# Shaping a minibinder for an isopropylmalate dehydratase subunit

The target is the small subunit of 3-isopropylmalate dehydratase from Thermodesulfovibrio yellowstonii, an enzyme of leucine biosynthesis. The binding site is mostly helical and mixes hydrophobic side chains with charged ones.

Target sequence: MKIKGKVWKFGDNIDTDAIIPARYLNTSDPKELAKHVMEDADSSFPSKVKPGDIIIAGRNFGCGSSREHAPIAIKASGIRAVIAKSYARIFFRNAFNIGLPIFEVPELIDETNEGDEVEIDMNSGQIINLTKGKKYNTKPIPPFMQELIKAGGLVEWTKKRLSMEDIK

Starting minibinder, 82 residues: SEKLRKKEKQEVLQMYLDLLEDSAKILKKMGFSPKKTDRILKKFQKIIRKKMKEYFKQGKTPQELDAALAKLFKEFAAIILQ

Computed backbone of the complex, before any changes:
Amino acid sequence: MKIKGKVWKFGDNIDTDAIIPARYLNTSDPKELAKHVMEDADSSFPSKVKPGDIIIAGRNFGCGSSREHAPIAIKASGIRAVIAKSYARIFFRNAFNIGLPIFEVPELIDETNEGDEVEIDMNSGQIINLTKGKKYNTKPIPPFMQELIKAGGLVEWTKKRLSMEDIK
Amino acid sequence: SEKLRKKEKQEVLQMYLDLLEDSAKILKKMGFSPKKTDRILKKFQKIIRKKMKEYFKQGKTPQELDAALAKLFKEFAAIILQ
């Protein structure tokens, strides 16, 4: 499975408040959350992000309080993947459960500018900055995680398994 | 690079331990029995920890480990449905 899109670049320590402000957490509706994703970090992001775009960031992406609203909002905005230098552990866990692909590629972050076009091959773990012609190798997305991504996350994957067993 | 392969295997195993815990929470929220779910969760946590030691000794690749643990996770979900 390949992902290709333009990059939105952010810095270090992008916390869950920067990703989805606490004032919007009175809902879990992905469509509503998507209207406000990254709003406090870049006020143009919610209106200009396009389906297929990619977030890149520095160290400790998703730090701060634990909230699954953050990867939900990112995914619902049309972002197909996040690449960062590192992730807060709880964000990593929540992104996995939501089926949002995330990658750790520190070298790429230092060499990629906002607006660059990047291609990710989840099967091989190869990432290409198409704008600069640079290639990076990272861990492939495991086959089961690819199943979760295709299903739309762990909840949706579980519902589909229940339907395949005829009872639900 | 052997050090990197070791780290990758540990990360895969931790992902599935976390996945079991999160799946148990989801199944309980969907209305499945908390007692049955927690009992089966504890059983599979033991199985996965034991498999961790076996696969580490056997020199399994991260891909082989992922395939084996995904199968166990799917069995966990199926048993709770019964």

All structures and binding outcomes here come from computation, and none has been measured.

The binder meets the site mainly through helices 1 and 3. They face the target's polar R93 and N97 and a hydrophobic surface that includes its F144, L154, W157 and L162. Each variant is built on, and compared with, the current lead, which is initially the starting design. Residues belong to the binder unless identified as the target's.

## 1. D22K and A70D

Do D22K and A70D reduce the binder's affinity for the target?

Prediction: Yes, they reduce it sharply. D22, on helix 1, forms a salt bridge with target R93 and a hydrogen bond with target N97, while A70, on helix 3, rests against target F144. The variant has no reliable bound structure, but lysine plausibly repels the arginine, and aspartate puts a charge against an aromatic ring.

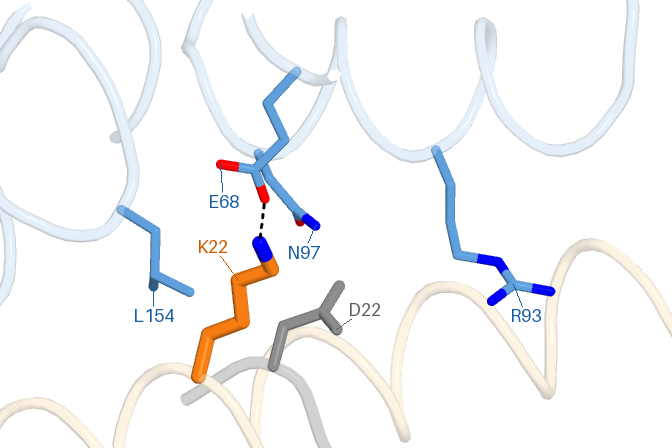
D22K beside target R93 and N97, with the old side chain in gray, the new one in orange and target residues in blue. Here and below, any dashes link polar atoms that lie close in one sampled model; the text goes by what most predictions agree on, which may be fewer bonds.

## 2. Y16Q and L27R

If Y16Q and L27R were made, would binding suffer?

Prediction: Yes, it would suffer badly. On helix 1, Y16 lies against target F144, and L27 only grazes target T158. The new contacts are uncertain. Glutamine gives up ring-to-ring packing, and arginine may disturb a leucine position that supports the binder's own fold.

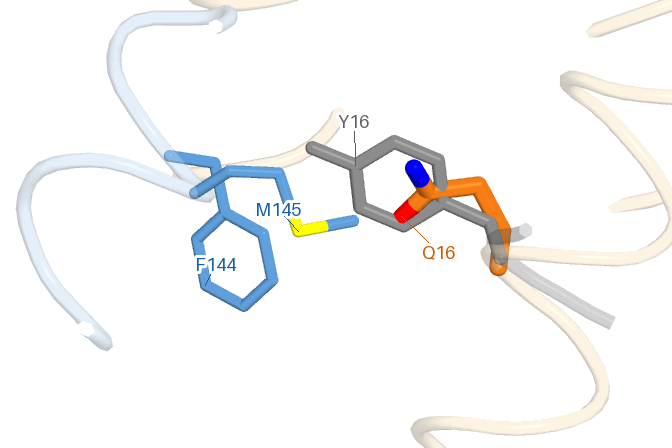
Y16Q with target F144 and M145.

## 3. A70M and L81W

Do A70M and L81W make this a weaker binder?

Prediction: Yes, much weaker. These helix 3 positions touch target F144 and L162, respectively. Both replacements stay hydrophobic but add bulk, so crowding is a reasonable guess, though the variant cannot be placed with confidence.

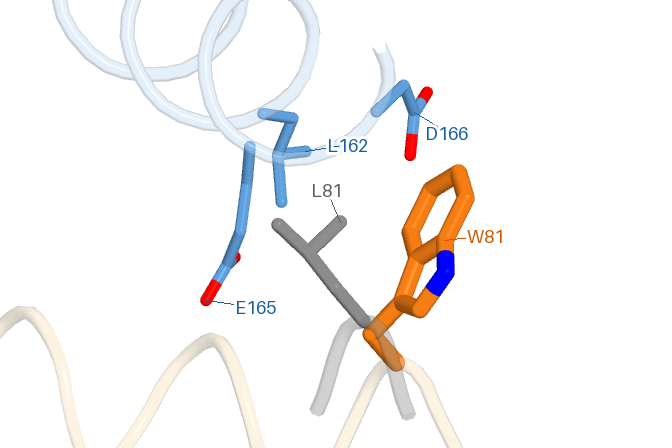
L81W with target L162, E165 and D166.

## 4. F73Y and K74Y

Do F73Y and K74Y lower affinity for the target?

Prediction: Yes, they lower it. In the current lead, both helix 3 residues press against target F144 and W157, and K74 also pairs with target E147. How the variant sits is unclear, but Y74 cannot keep that salt bridge, and Y73 may push a hydroxyl into nonpolar surroundings.

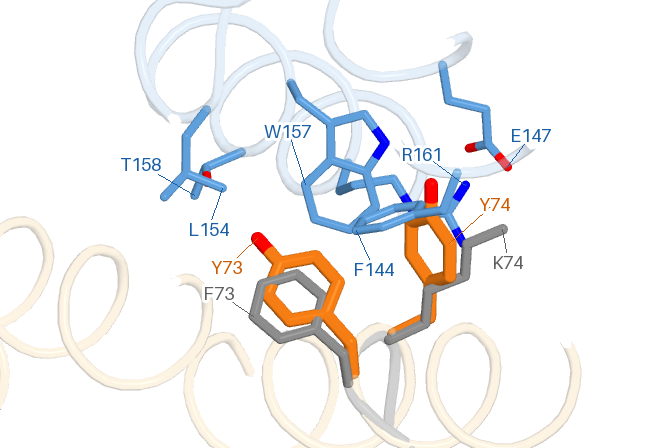
F73Y and K74Y laid onto the earlier design's pose, near target F144, E147 and W157.

## 5. D22I and A70V

Would binding suffer with D22I and A70V?

Prediction: Yes, severely. Isoleucine can reproduce neither of D22's polar links to target R93 and N97. Valine adds a branched side chain where alanine meets target F144. Either could be responsible, and no dependable model of the complex emerges.

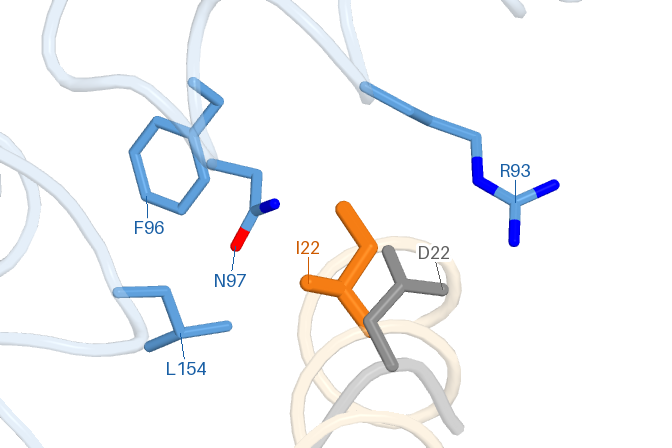
D22I with target R93, F96 and N97.

## 6. M30A and A70G

Is the binder weaker with M30A and A70G?

Prediction: Yes, weaker. M30 reaches from helix 1 to target T158 and L162, and A70 touches target F144. The new arrangement is unresolved, but trimming both side chains probably removes useful packing, and glycine may also loosen helix 3.

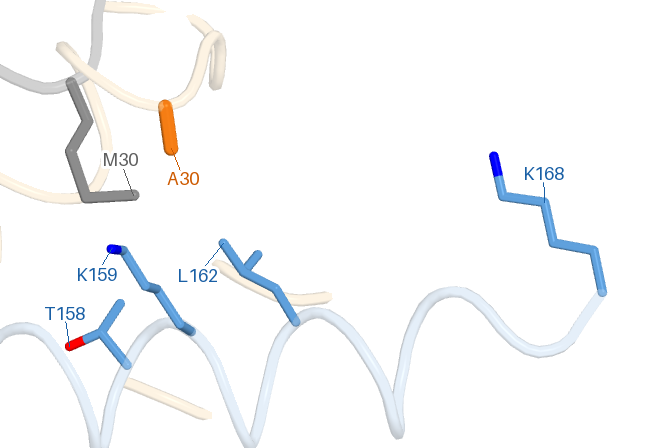
M30A with target T158, K159 and L162.

## 7. E8F and A70I

Do E8F and A70I cost the binder affinity?

Prediction: Yes, a great deal. E8, on helix 1, only brushes target K139, whereas A70 sits directly against target F144. Without a trustworthy pose the cause stays open, although a snug, alanine-sized space would fit all the losses involving position 70.

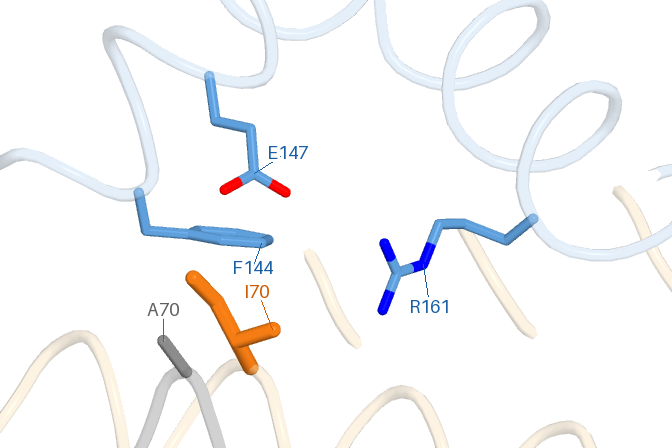
A70I with target F144, E147 and R161.

## 8. E8M and L19M

If E8 and L19 both became methionine, would binding suffer?

Prediction: Yes, heavily. E8 is peripheral, but L19, further along helix 1, nestles among target F96, F144 and L154. Methionine is hydrophobic too, yet its flexible, unbranched chain may fill that space less well. Its own contacts cannot be established.

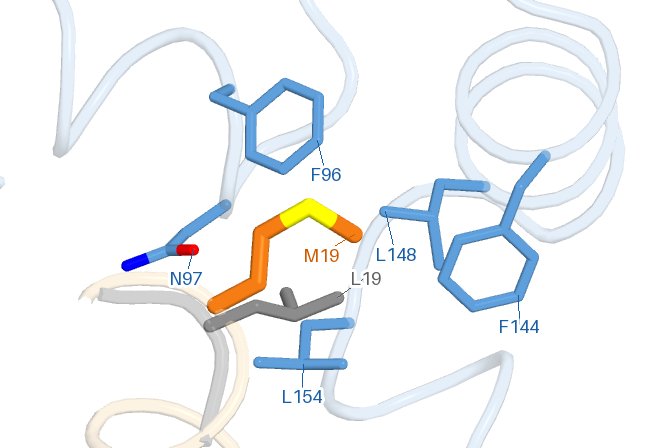
L19M laid onto the earlier design's pose, near target F96, F144 and L154.

## 9. D22N and S23D

Do D22N and S23D weaken the binder?

Prediction: Yes, greatly. Asparagine keeps roughly the shape of D22 but lacks the charge that pairs with target R93. The new aspartate lands where S23 skims target L154, probably a poor neighbour for a carboxylate. The variant finds no convincing placement, so both explanations are inferences.

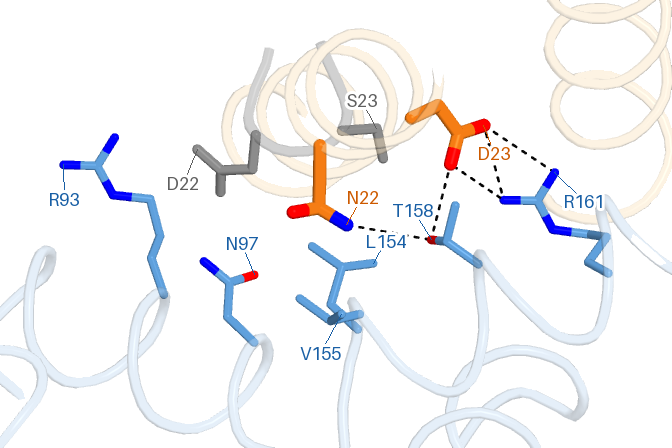
D22N and S23D with target R93, N97 and L154.

## 10. D18N and S23A

Do D18N and S23A reduce affinity?

Prediction: Yes, they reduce it. D18, on helix 1, lies along target R93 and forms a salt bridge with it. Losing that charge seems a likelier cause than losing the S23 hydroxyl near target L154, but the two change together and the resulting geometry is uncertain.

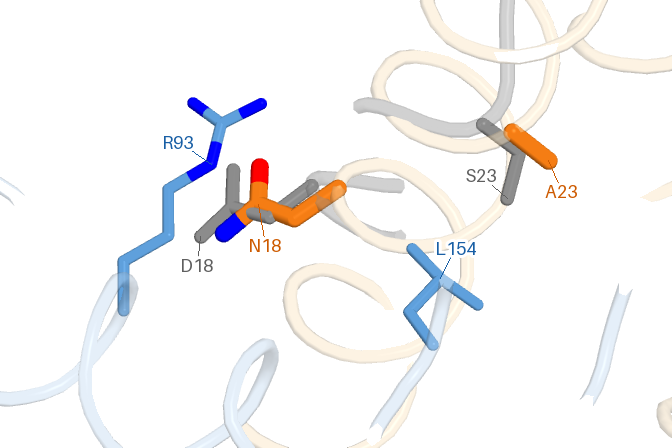
D18N and S23A with target R93 and L154.

## 11. E8W and F73L

With E8W and F73L in place, would binding suffer?

Prediction: Yes, it would fall steeply. F73 meets the rings of target F144 and W157, and leucine offers them a smaller, nonaromatic surface. Tryptophan also removes a negative charge near target K139. Both may matter, and there is no credible bound structure to consult.

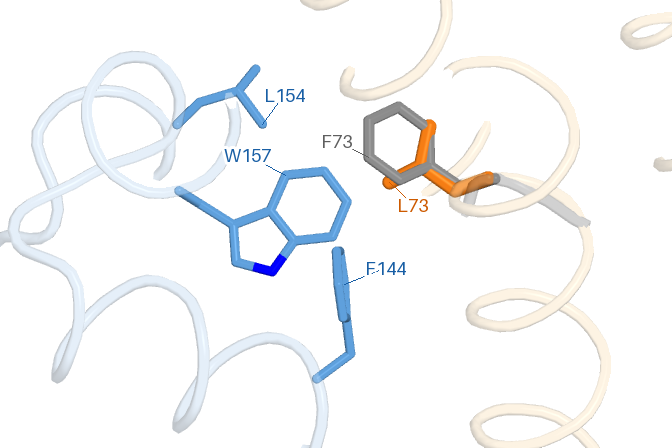
F73L with target F144, L154 and W157.

## 12. Y16F and S23I

Do Y16F and S23I make a weaker binder?

Prediction: Yes, far weaker. Phenylalanine keeps the ring that Y16 sets against target F144 but drops its hydroxyl. Isoleucine adds bulk where S23 lightly touches target L154 and might wedge the surfaces apart. With the pose in doubt, neither replacement can be singled out.

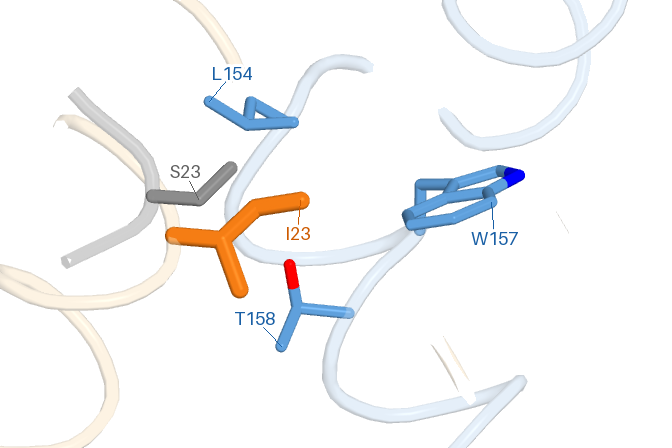
S23I with target L154, W157 and T158.

## 13. L65A and A78S

Do L65A and A78S reduce the binder's affinity?

Prediction: No, they raise it greatly. Neither helix 3 position has a steady target contact beforehand, and A65 still has none. S78, however, gains a hydrogen bond to target R161, whose side chain is a natural donor for a serine oxygen. Elsewhere, L19 loses contact with target F96 and F144.

The new bond may help, as might a change in the binder's internal packing from L65A, but the contacts do not fully explain so large a gain. This variant becomes the current lead, and both replacements carry forward.

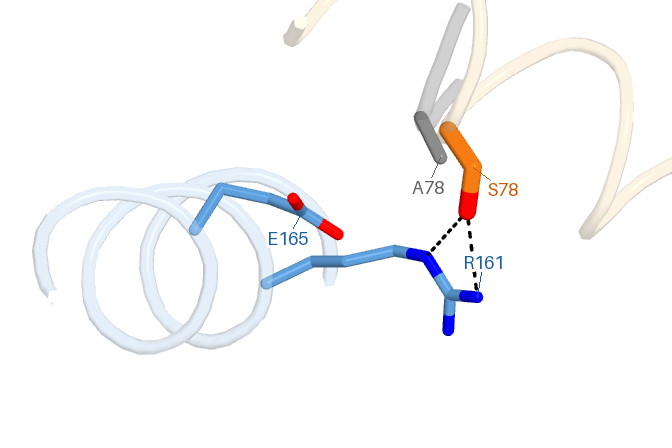
A78S with target R161 and E165.

## 14. M30R and S78K

If M30R and S78K were made, would binding suffer?

Prediction: Yes, badly. In the current lead, M30 lies against target T158 and K159, and S78 bonds to target R161. The variant's contacts are unknown, but each replacement brings a positive charge toward a positive target residue, which suggests repulsion.

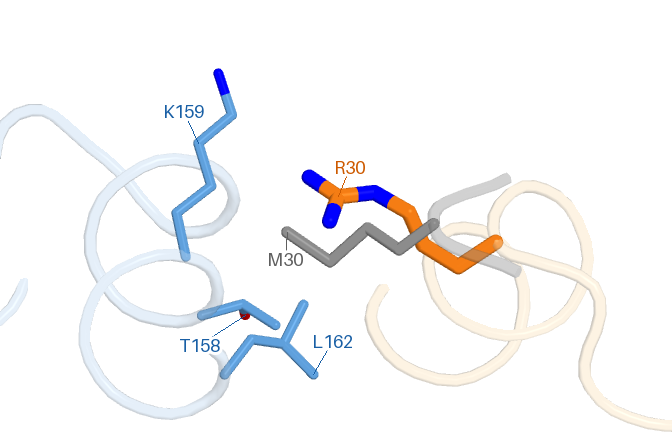
M30R with target T158, K159 and L162.

## 15. D18E and I26L

Do D18E and I26L leave the binder weaker?

Prediction: Yes, much weaker. In the current lead, D18 forms salt bridges with target R89 and R93, and I26, also on helix 1, fits against target L154, V155 and T158. Charge and hydrophobicity are preserved, so reach or branching may be what matters, though no firm pose confirms it.

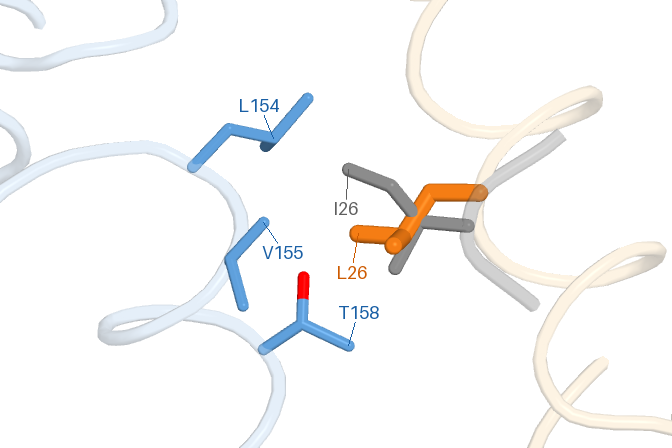
I26L with target L154, V155 and T158.

## 16. L19F and S78T

Do L19F and S78T lower affinity?

Prediction: Yes, by a wide margin. L19 touches target L154, and a rigid ring may not suit the space that leucine occupies. Threonine retains a hydroxyl, but its extra methyl could hinder the bond to target R161. The modelled complex is too uncertain to check either idea.

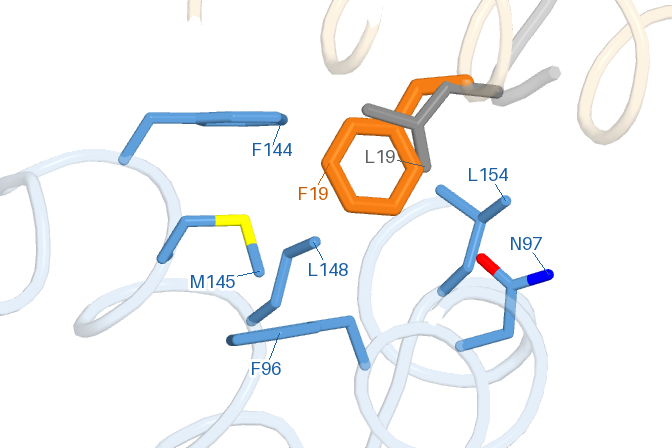
L19F with target F96, F144 and L154.

## 17. M15R and A77V

Would binding suffer if M15R and A77V were made?

Prediction: No, it would improve. On helix 1, M15 contacts target F96 and M145, and R15 keeps only the latter, presumably through its nonpolar stem. On helix 3, V77 meets target W157 as alanine does, perhaps covering more of the ring. L19 regains target F144, while Q14 loses target R89. Neither replacement can take sole credit, and both are kept in the new lead.

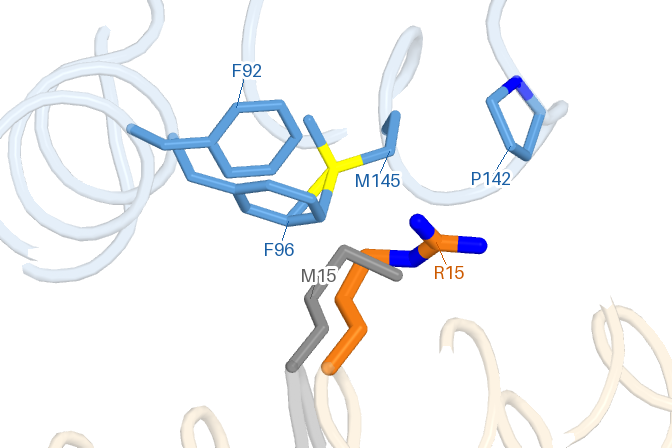
M15R with target F96, P142 and M145.

## What this target wants from a binder

The best design overall is variant 17, which carries M15R, L65A, A77V and A78S. It is predicted to bind far better than the start, with a confidently modelled interface.

Final sequence: SEKLRKKEKQEVLQRYLDLLEDSAKILKKMGFSPKKTDRILKKFQKIIRKKMKEYFKQGKTPQEADAALAKLFKEFVSIILQ

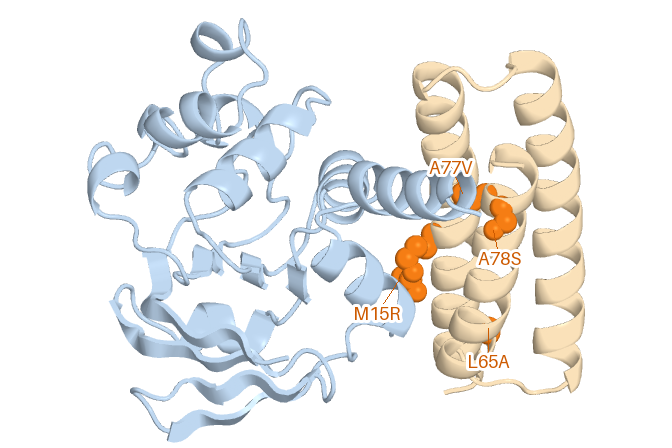
The final complex, with the target in pale blue, the binder in pale orange and side chains that differ from the start as orange spheres.

Every variant changes two positions, so preferences at any single position are inferred. On helix 1, the predictions favor acidic residues around target R93: aspartates at 18 and 22, the latter also bonding to target N97. E21 adds a salt bridge to that arginine and E11 one to target K139, though neither is varied here.

On the hydrophobic surface, the predictions favor a close match of shape. Y16, L19, a small A70 and aromatic F73 gather around target F144, with K74 supplying both packing and a charge for target E147. I26, M30 and L81 cover the target helix from L154 to L162.

The favored additions come as pairs: A65 with S78, and R15 with V77. Valine suits the face of target W157, while the role of S78 is less certain, since its hydrogen bond is not among the final model's contacts.

The predictions disfavor variants that remove the charge at 18 or 22, resize A70, enlarge S23, or bring positive charges toward target K159 and R161. Even conservative replacements such as L19M, D18E and I26L appear in variants with large predicted losses, so this site seems to ask for a particular shape as well as matching chemistry.